# Substitutions in a nanobody against an ArsR family regulator

The target was an ArsR family transcriptional regulator, or possibly one domain of it. Its binding site was a largely helical surface, with a phenylalanine set among charged side chains.

Target sequence: MTLQVKNNSTANKFKVLNKYFRNKNKILVFIGNRCQNGYSSTVNDIVDEFKIVIRYAYRLLEELEFEGSIIKGTKMIKNEVYYTNYIITESAISELKEISRLINEIL

Starting nanobody sequence: EVQLVESGGGLVQPGRSLTLSCAASGFTVSSYNMGWYRQAPGKQRELVAAIVGSKLNYADSVKGRFTISRDNAKNSIYLQMNSLRPEDTALYYCAAKESDTESDIYWGQGTQVTVSS

Predicted starting complex, target first:
């Protein structure tokens, strides 16, 4: 099977991709990476990484949970305060793998 | 004024079915992300099922047993719960969220589902 692809400038394709990387999606990838490396992901970890206001971080986490991309895990204790540990779902990992495949097809 | 009113909860034996209803007002259910959460005593509130755009999301613990649906004409969502188990016992909440990151989740008052012999 022969695939014919019209080539565009590589620089233009990358500029378009920058537009689609919202903090919500970056947070999802961050949580996934921490899960793979055996680390917990609390709202404080997200605030520290992305330098965003904690209320905004919670709203993005709520959206990710509503979408089925993350779930709440066992709470963590830090400095005598309990924090929710957020965990990426298998569904979200599968979607990210498909996104990676699609991006590779145009690179 | 956004309102969500749940109904259909009750006491049922294991293996039976229930249908929960959520009537919405103040917005159109088709334009929001809609879902069902539940909270058992001493546990965190957890997502059970959601409609996000055209996608349906289910918690692993309910897949194959629960079905979320939407009736735009009645501005309502439903949760059909089959093969109920004692661990499904919880207060069930209807939830609505605009996809805007600045909005909070709107919650109903909850309807109790109790599954026991």
């Amino acid at each position: 099977m022969t695939l014919q692809v019209k080539n565009n400038s590589t620089a233009n394709k990358f500029k378009v991709l920058n537009k689609y990387f919202r903090n919500k999606n970056k947070i999802l990838v961050f949580i996934g990476n921490r899960c793979q490396n055996g680390y917990s992901s609390t709202v404080n970890d997200i605030v520290d990484e992305f330098k965003i206001v904690i209320r905004y971080a919670y709203r993005l986490l709520e959206e990710l949970e509503f979408e089925g991309s993350i779930i709440k895990g066992t709470k963590m204790i830090k400095n005598e305060v309990y924090y929710t540990n957020y965990i990426i779902t298998e569904s979200a990992i599968s979607e990210l793998k498909e996104i990676s495949r699609l991006i590779n097809e145009i690179l | 004024e956004v309102q969500l009113v749940e109904s259909g909860g009750g006491l049922v034996q294991p293996g039976r079915s229930l249908t929960l209803s959520c009537a919405a007002s103040g917005f159109t259910v088709s334009s929001y992300n809609m879902g069902w959460y539940r909270q058992a005593p001493g546990k965190q509130r957890e997502l059970v099922a959601a409609i996000v755009g055209s996608k349906l999301n289910y918690a692993d613990s309910v897949k194959g047993r629960f079905t979320i649906s939407r009736d735009n004409a009645k501005n309502s969502i439903y949760l059909q719960m089959n093969s109920l188990r004692p661990e499904d016992t919880a207060l069930y909440y209807c939830a609505a969220k605009e996809s805007d990151t600045e909005s909070d989740i709107y919650w109903g008052q909850g309807t109790q589902v109790t599954v026991s012999s």

Numbering is sequential along each chain and follows no antibody scheme. Initially, the binder's framework and all three complementarity-determining regions (CDRs) surrounded target Phe66, while CDR3 also reached target Arg59, Glu62 and Glu63. All structures and outcomes here are computational predictions, untested in the laboratory. Each trial modified the working design, the best variant up to that point. Substituted residues always belong to the binder.

## Trial 1: V52Y+K97V

Val52 in CDR2 lay against target Phe66 and Glu67, and Lys97 in CDR3 against target Glu63 and Phe66. If tested, this pair should come out far behind the starting design. No reliable complex emerged. Tyrosine may have crowded the site, or valine lacked lysine's reach and charge.

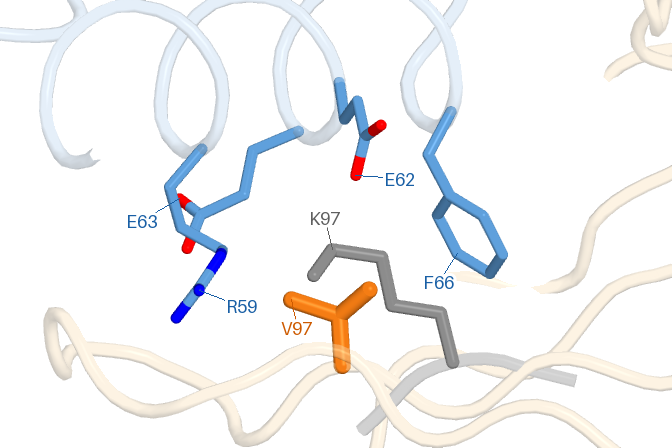
K97V near target Glu63 and Phe66, with the old side chain gray, the new one orange and target residues blue. Each close-up shows one of several predicted models, with close polar atoms joined by dashes; the text follows the consensus of the predictions, so the two can differ.

## Trial 2: S99N+T101Q

In CDR3, Ser99 grazed target Glu63 and Thr101 rested on target Leu60. Checked in silico, the pair looked like an upgrade and was kept. Asn99 made no lasting contact, but Gln101 touched target Arg22 and Leu60 and hydrogen-bonded to Tyr56. Glutamine's longer reach may have helped, although neither substitution was tried alone.

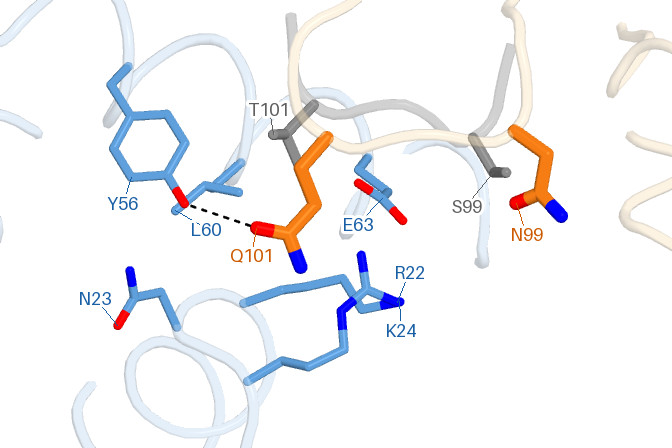
S99N+T101Q near target Arg22, Tyr56 and Leu60.

## Trial 3: A95Y+Q101V

Ala95 in CDR3 touched target Phe66, while Gln101 met target Arg22, Tyr56 and Leu60. These substitutions were predicted to weaken binding greatly, and the binder could not be placed with confidence. Tyrosine perhaps overfilled alanine's space, and valine has no side-chain group for hydrogen bonding.

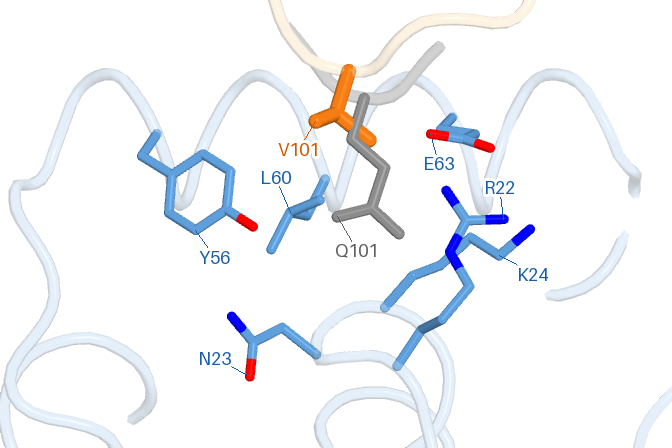
Q101V overlaid on the earlier pose, near target Arg22, Tyr56 and Leu60.

## Trial 4: N57R+A95I

Asn57 in CDR2 hydrogen-bonded to the backbone of target Glu67, and Ala95 adjoined target Phe66. The variant's predicted affinity sank far below the working design's. Its placement was uncertain, but both larger side chains could have obstructed a close approach.

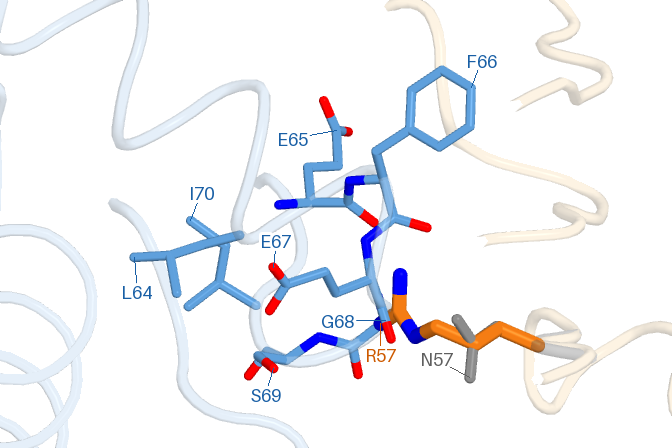
N57R overlaid on the earlier pose, near target Glu65, Phe66 and Glu67.

## Trial 5: N57K+D104Y

Asn57 held the target's backbone, and Asp104 in CDR3 formed salt bridges with target Arg55 and Arg59. The computed verdict was a heavy loss, without a dependable structure. Tyrosine removed a charge suited to those arginines, and lysine may have overshot asparagine's partner.

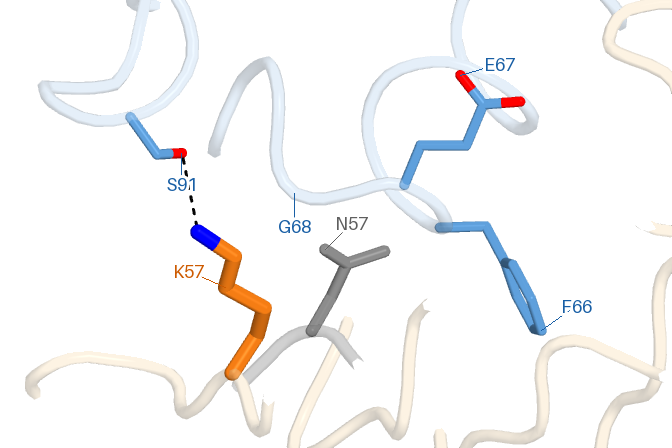
N57K near target Phe66, Glu67 and Gly68.

## Trial 6: A50E+D104S

Ala50 in CDR2 bordered target Phe66, while Asp104 paired with the two target arginines. The result was modelled as a much looser binder, with no settled orientation. Burying glutamate beside an aromatic ring would probably be costly, as might losing the salt bridges.

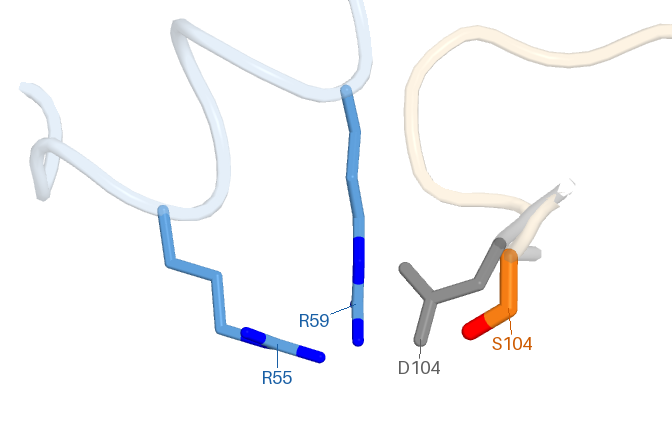
D104S overlaid on the earlier pose, near target Arg55 and Arg59.

## Trial 7: N57D+D100H

Asn57 bonded to the backbone of target Glu67, and Asp100 in CDR3 brushed target Glu63. In an experiment, this variant would be expected to trail the working design badly. Its contacts could not be assigned. Aspartate matches asparagine in size but lacks its hydrogen-bond donor, and nearby target glutamates may have repelled it.

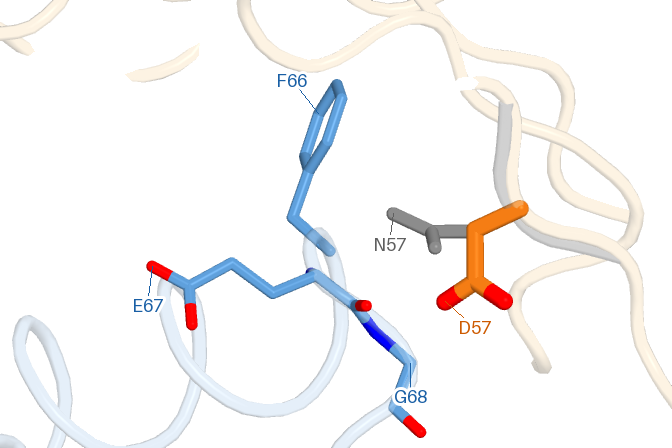
N57D overlaid on the earlier pose, near target Phe66, Glu67 and Gly68.

## Trial 8: L56A+I105L

Leu56 in CDR2 had no persistent target contact, whereas Ile105 in CDR3 leaned on target Glu62 and Phe66. In silico, this looked like a severe downgrade and gave no convincing complex. Leucine's different branching may have fitted poorly, or trimming Leu56 may have unsettled CDR2.

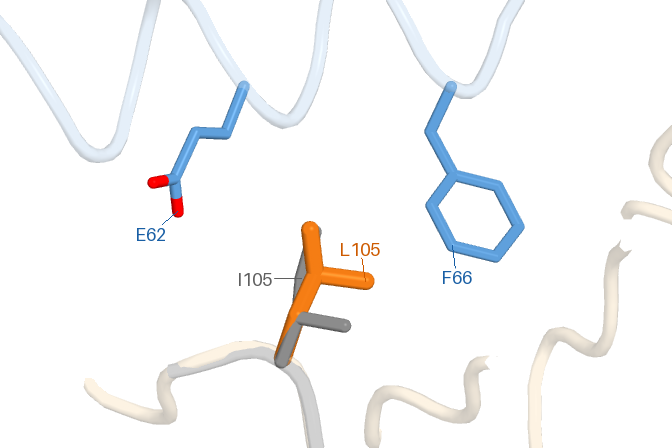
I105L overlaid on the earlier pose, near target Glu62 and Phe66.

## Trial 9: Q101Y+E102M

Gln101 contacted target Arg22, Tyr56 and Leu60, and neighbouring Glu102 held target Arg59 through a salt bridge and a backbone hydrogen bond. Binding was predicted to remain about the same, so the working design stayed. Tyr101 lay against target Tyr56, Leu60 and Glu63, and Met102 against Tyr56. Added packing plausibly offset the lost polar bonds.

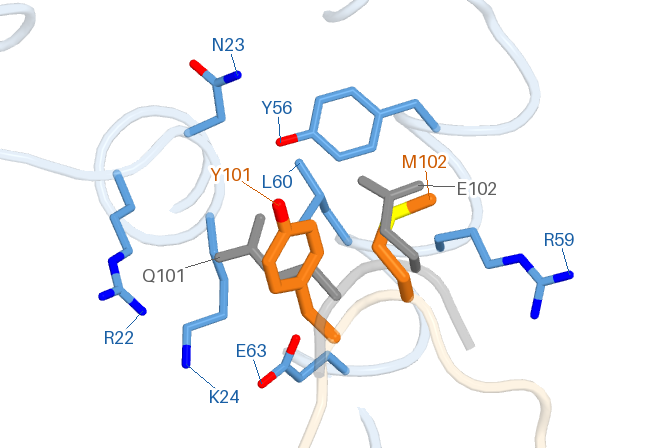
Q101Y+E102M near target Tyr56, Arg59 and Leu60.

## Trial 10: N57T+I105N

Asn57 engaged the target's backbone, while Ile105 covered target Glu62 and Phe66. Computed affinity fell far below the working design's, with no trustworthy binding geometry. Threonine may have been too short for the backbone bond, and asparagine too polar beside the ring.

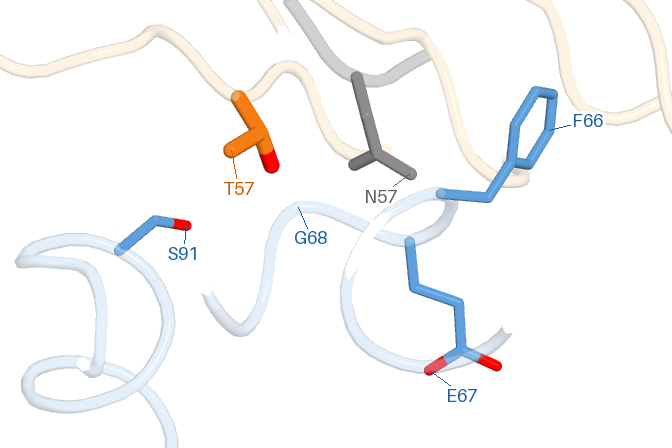
N57T near target Phe66, Glu67 and Gly68.

## Trial 11: K97F+Q101F

Lys97 ran alongside target Glu63 and Phe66, and Gln101 hydrogen-bonded to target Tyr56. The predicted verdict was a large loss, and the interface remained unresolved. Two rigid rings may have fitted poorly where flexible, polar side chains had faced charged neighbours.

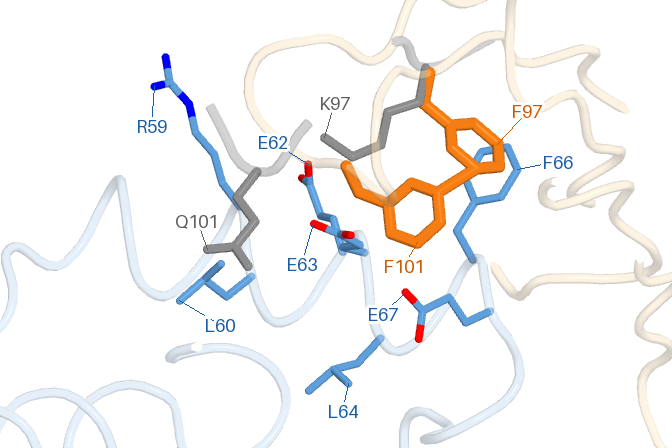
K97F+Q101F overlaid on the earlier pose, near target Leu60, Glu63 and Phe66.

## Trial 12: Q101T+I105F

Gln101 touched target Arg22, Tyr56 and Leu60, and Ile105 touched target Glu62 and Phe66. The result was modelled as a tighter binder and became the working design. The restored Thr101 made a backbone hydrogen bond to target Arg22, while Phe105 spanned target Glu62, Glu63 and Phe66.

Binder Arg45 and Lys97 gained salt bridges to target Glu62 and Glu63, respectively, and binder Gln44 left target Lys72 and Lys75. Since position 101 merely reverted, the broader aromatic surface at 105 seemed the likelier contributor.

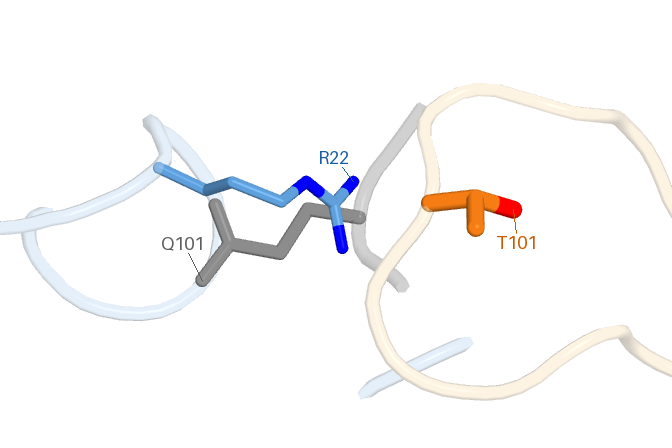
Q101T near target Arg22, with the two binders superimposed.

## Trial 13: T101S+F105L

Thr101 bonded to target Arg22, and Phe105 covered target Glu62, Glu63 and Phe66. If tested, this pair should finish well behind the working design. Ser101 only skimmed target Glu63, Leu105 missed it, and binder Arg45 and Glu102 lost salt bridges to target Glu62 and Arg22. The smaller side chains perhaps supported the surrounding interface less well.

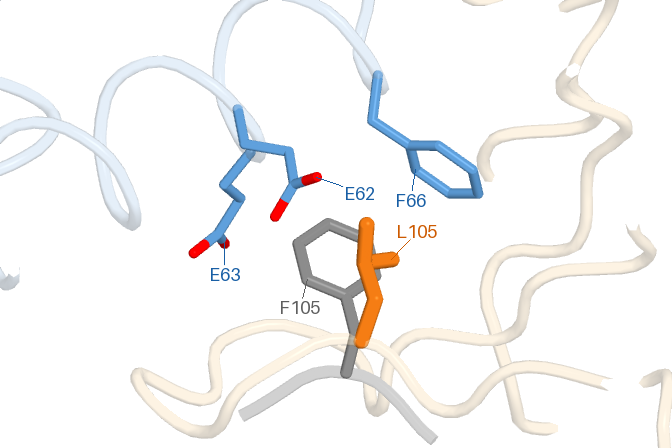
F105L near target Glu62, Glu63 and Phe66.

## Trial 14: D100E+T101I

Asp100 lightly contacted target Arg22 and Asn25, while Thr101 made its backbone bond to that arginine. Checked computationally, the pair looked like a major downgrade. No credible complex was available to explain why, though the added bulk may have reshaped CDR3.

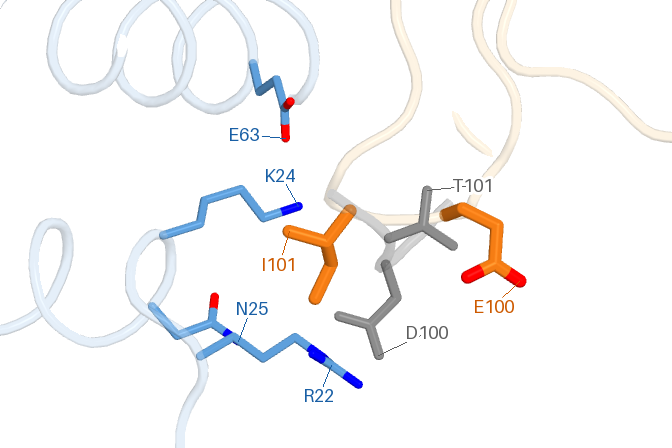
D100E+T101I near target Arg22, Lys24 and Asn25.

## Trial 15: N99P+S103K

In CDR3, Asn99 had no stable target partner and Ser103 scarcely reached target Glu63. The pair was predicted to strengthen binding and was carried forward. Neither new residue touched the target consistently, so contacts did not explain the gain. Proline may have stiffened the loop, or lysine complemented the site's glutamates from a distance.

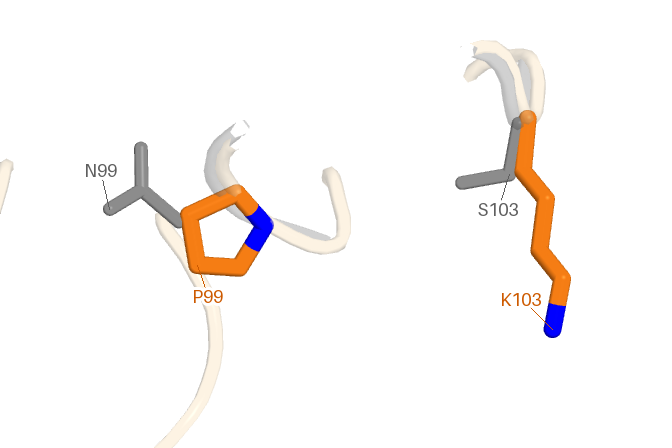
N99P+S103K, with no target residue close enough to be drawn.

## Trial 16: K97H+F105I

Both Lys97 and Phe105 lay against target Glu63 and Phe66, with the lysine also salt-bridging the glutamate. Expected affinity dropped far below the working design's. His97 kept the packing but lost the bridge, and Ile105 fell short of target Glu63. A weaker hold on that glutamate probably contributed.

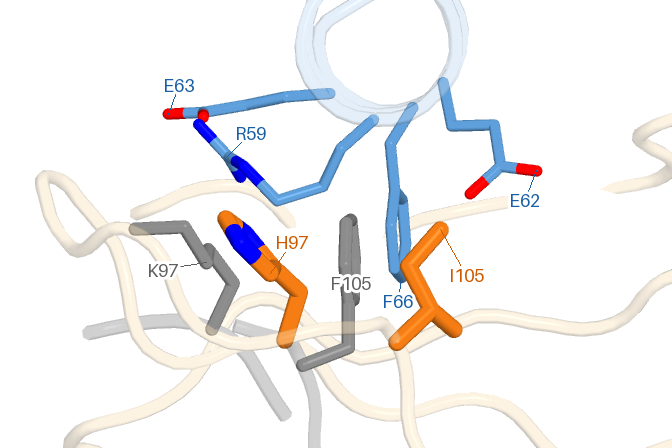
K97H+F105I near target Glu62, Glu63 and Phe66.

## Trial 17: D100Q+T101W

Asp100 grazed target Arg22, to which Thr101 made a backbone hydrogen bond. The computed verdict was a steep loss. Neither replacement maintained target contact, and binder Glu102 lost its backbone bond to target Arg59. Accommodating tryptophan may have displaced the loop.

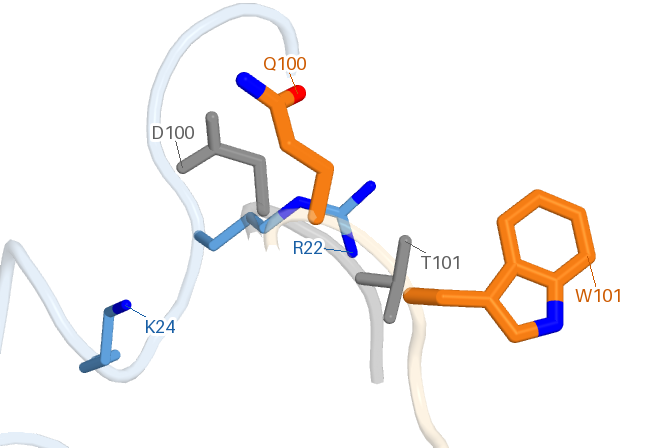
D100Q+T101W near target Arg22 and Lys24.

## Trial 18: N33W+E102Y

Asn33 in CDR1 touched target Phe66, while Glu102 bridged target Arg22 and Arg59 and hydrogen-bonded to Tyr56. The result was a far looser binder in the prediction. Trp33 reached target Phe66 and Glu67, but binder Lys97 lost contact with Phe66. Tyr102 still met target Tyr56 but formed no salt bridges. Because trial 9 had tolerated an uncharged residue at 102, albeit in an earlier design, crowding by tryptophan may have mattered too.

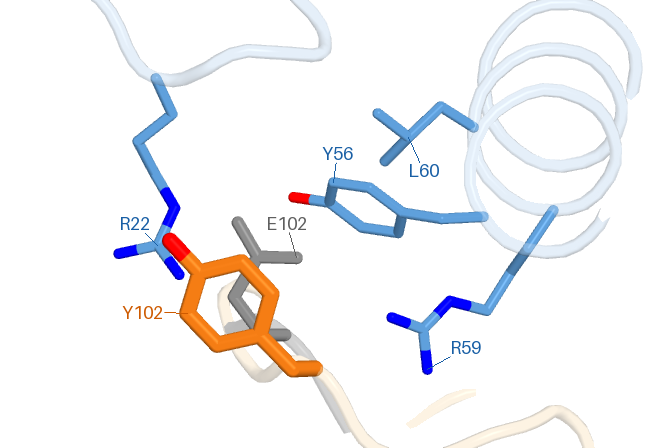
E102Y near target Arg22, Tyr56 and Arg59.

## The resulting design

The design from trial 15 ranked best, differing from the start by S99P+S103K+I105F. It was predicted to bind far better than the start, with moderate confidence in the modelled interface.

Final sequence: EVQLVESGGGLVQPGRSLTLSCAASGFTVSSYNMGWYRQAPGKQRELVAAIVGSKLNYADSVKGRFTISRDNAKNSIYLQMNSLRPEDTALYYCAAKEPDTEKDFYWGQGTQVTVSS

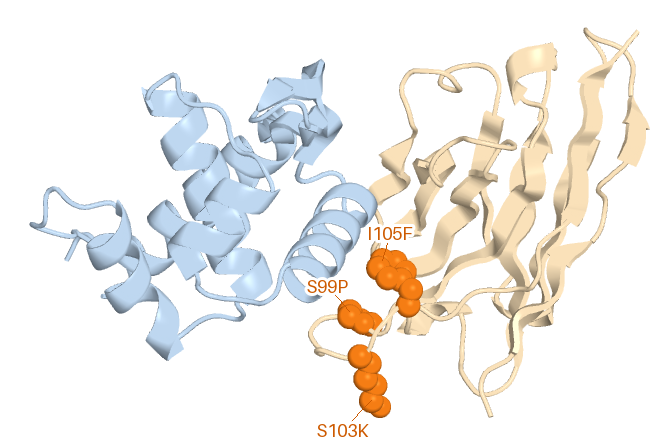
The final complex, with the target pale blue, the binder pale orange and side chains differing from the start as orange spheres.

## What this target wants from a binder

The predictions favored a close enclosure of target Phe66 by binder Asn33, Tyr37, Leu47, Ala50, Lys97 and an aromatic Phe105. Around it, they favored complementary charges: binder Arg45, Lys55 and Lys97 facing target Glu62, Glu95 and Glu63, respectively, and binder Glu102 between target Arg22 and Arg59. Binder Asn57 supplied hydrogen bonds to the target's backbone, and Pro99 with Lys103 helped without steady contact.

The predictions argued against enlarging binder positions 33, 50, 52 or 95, replacing Asn57, Lys97 or Asp104, and shrinking Phe105. Position 101 accepted threonine, glutamine or tyrosine, depending on context. Because every substitution was tried with a partner, these preferences for individual positions remain inferences.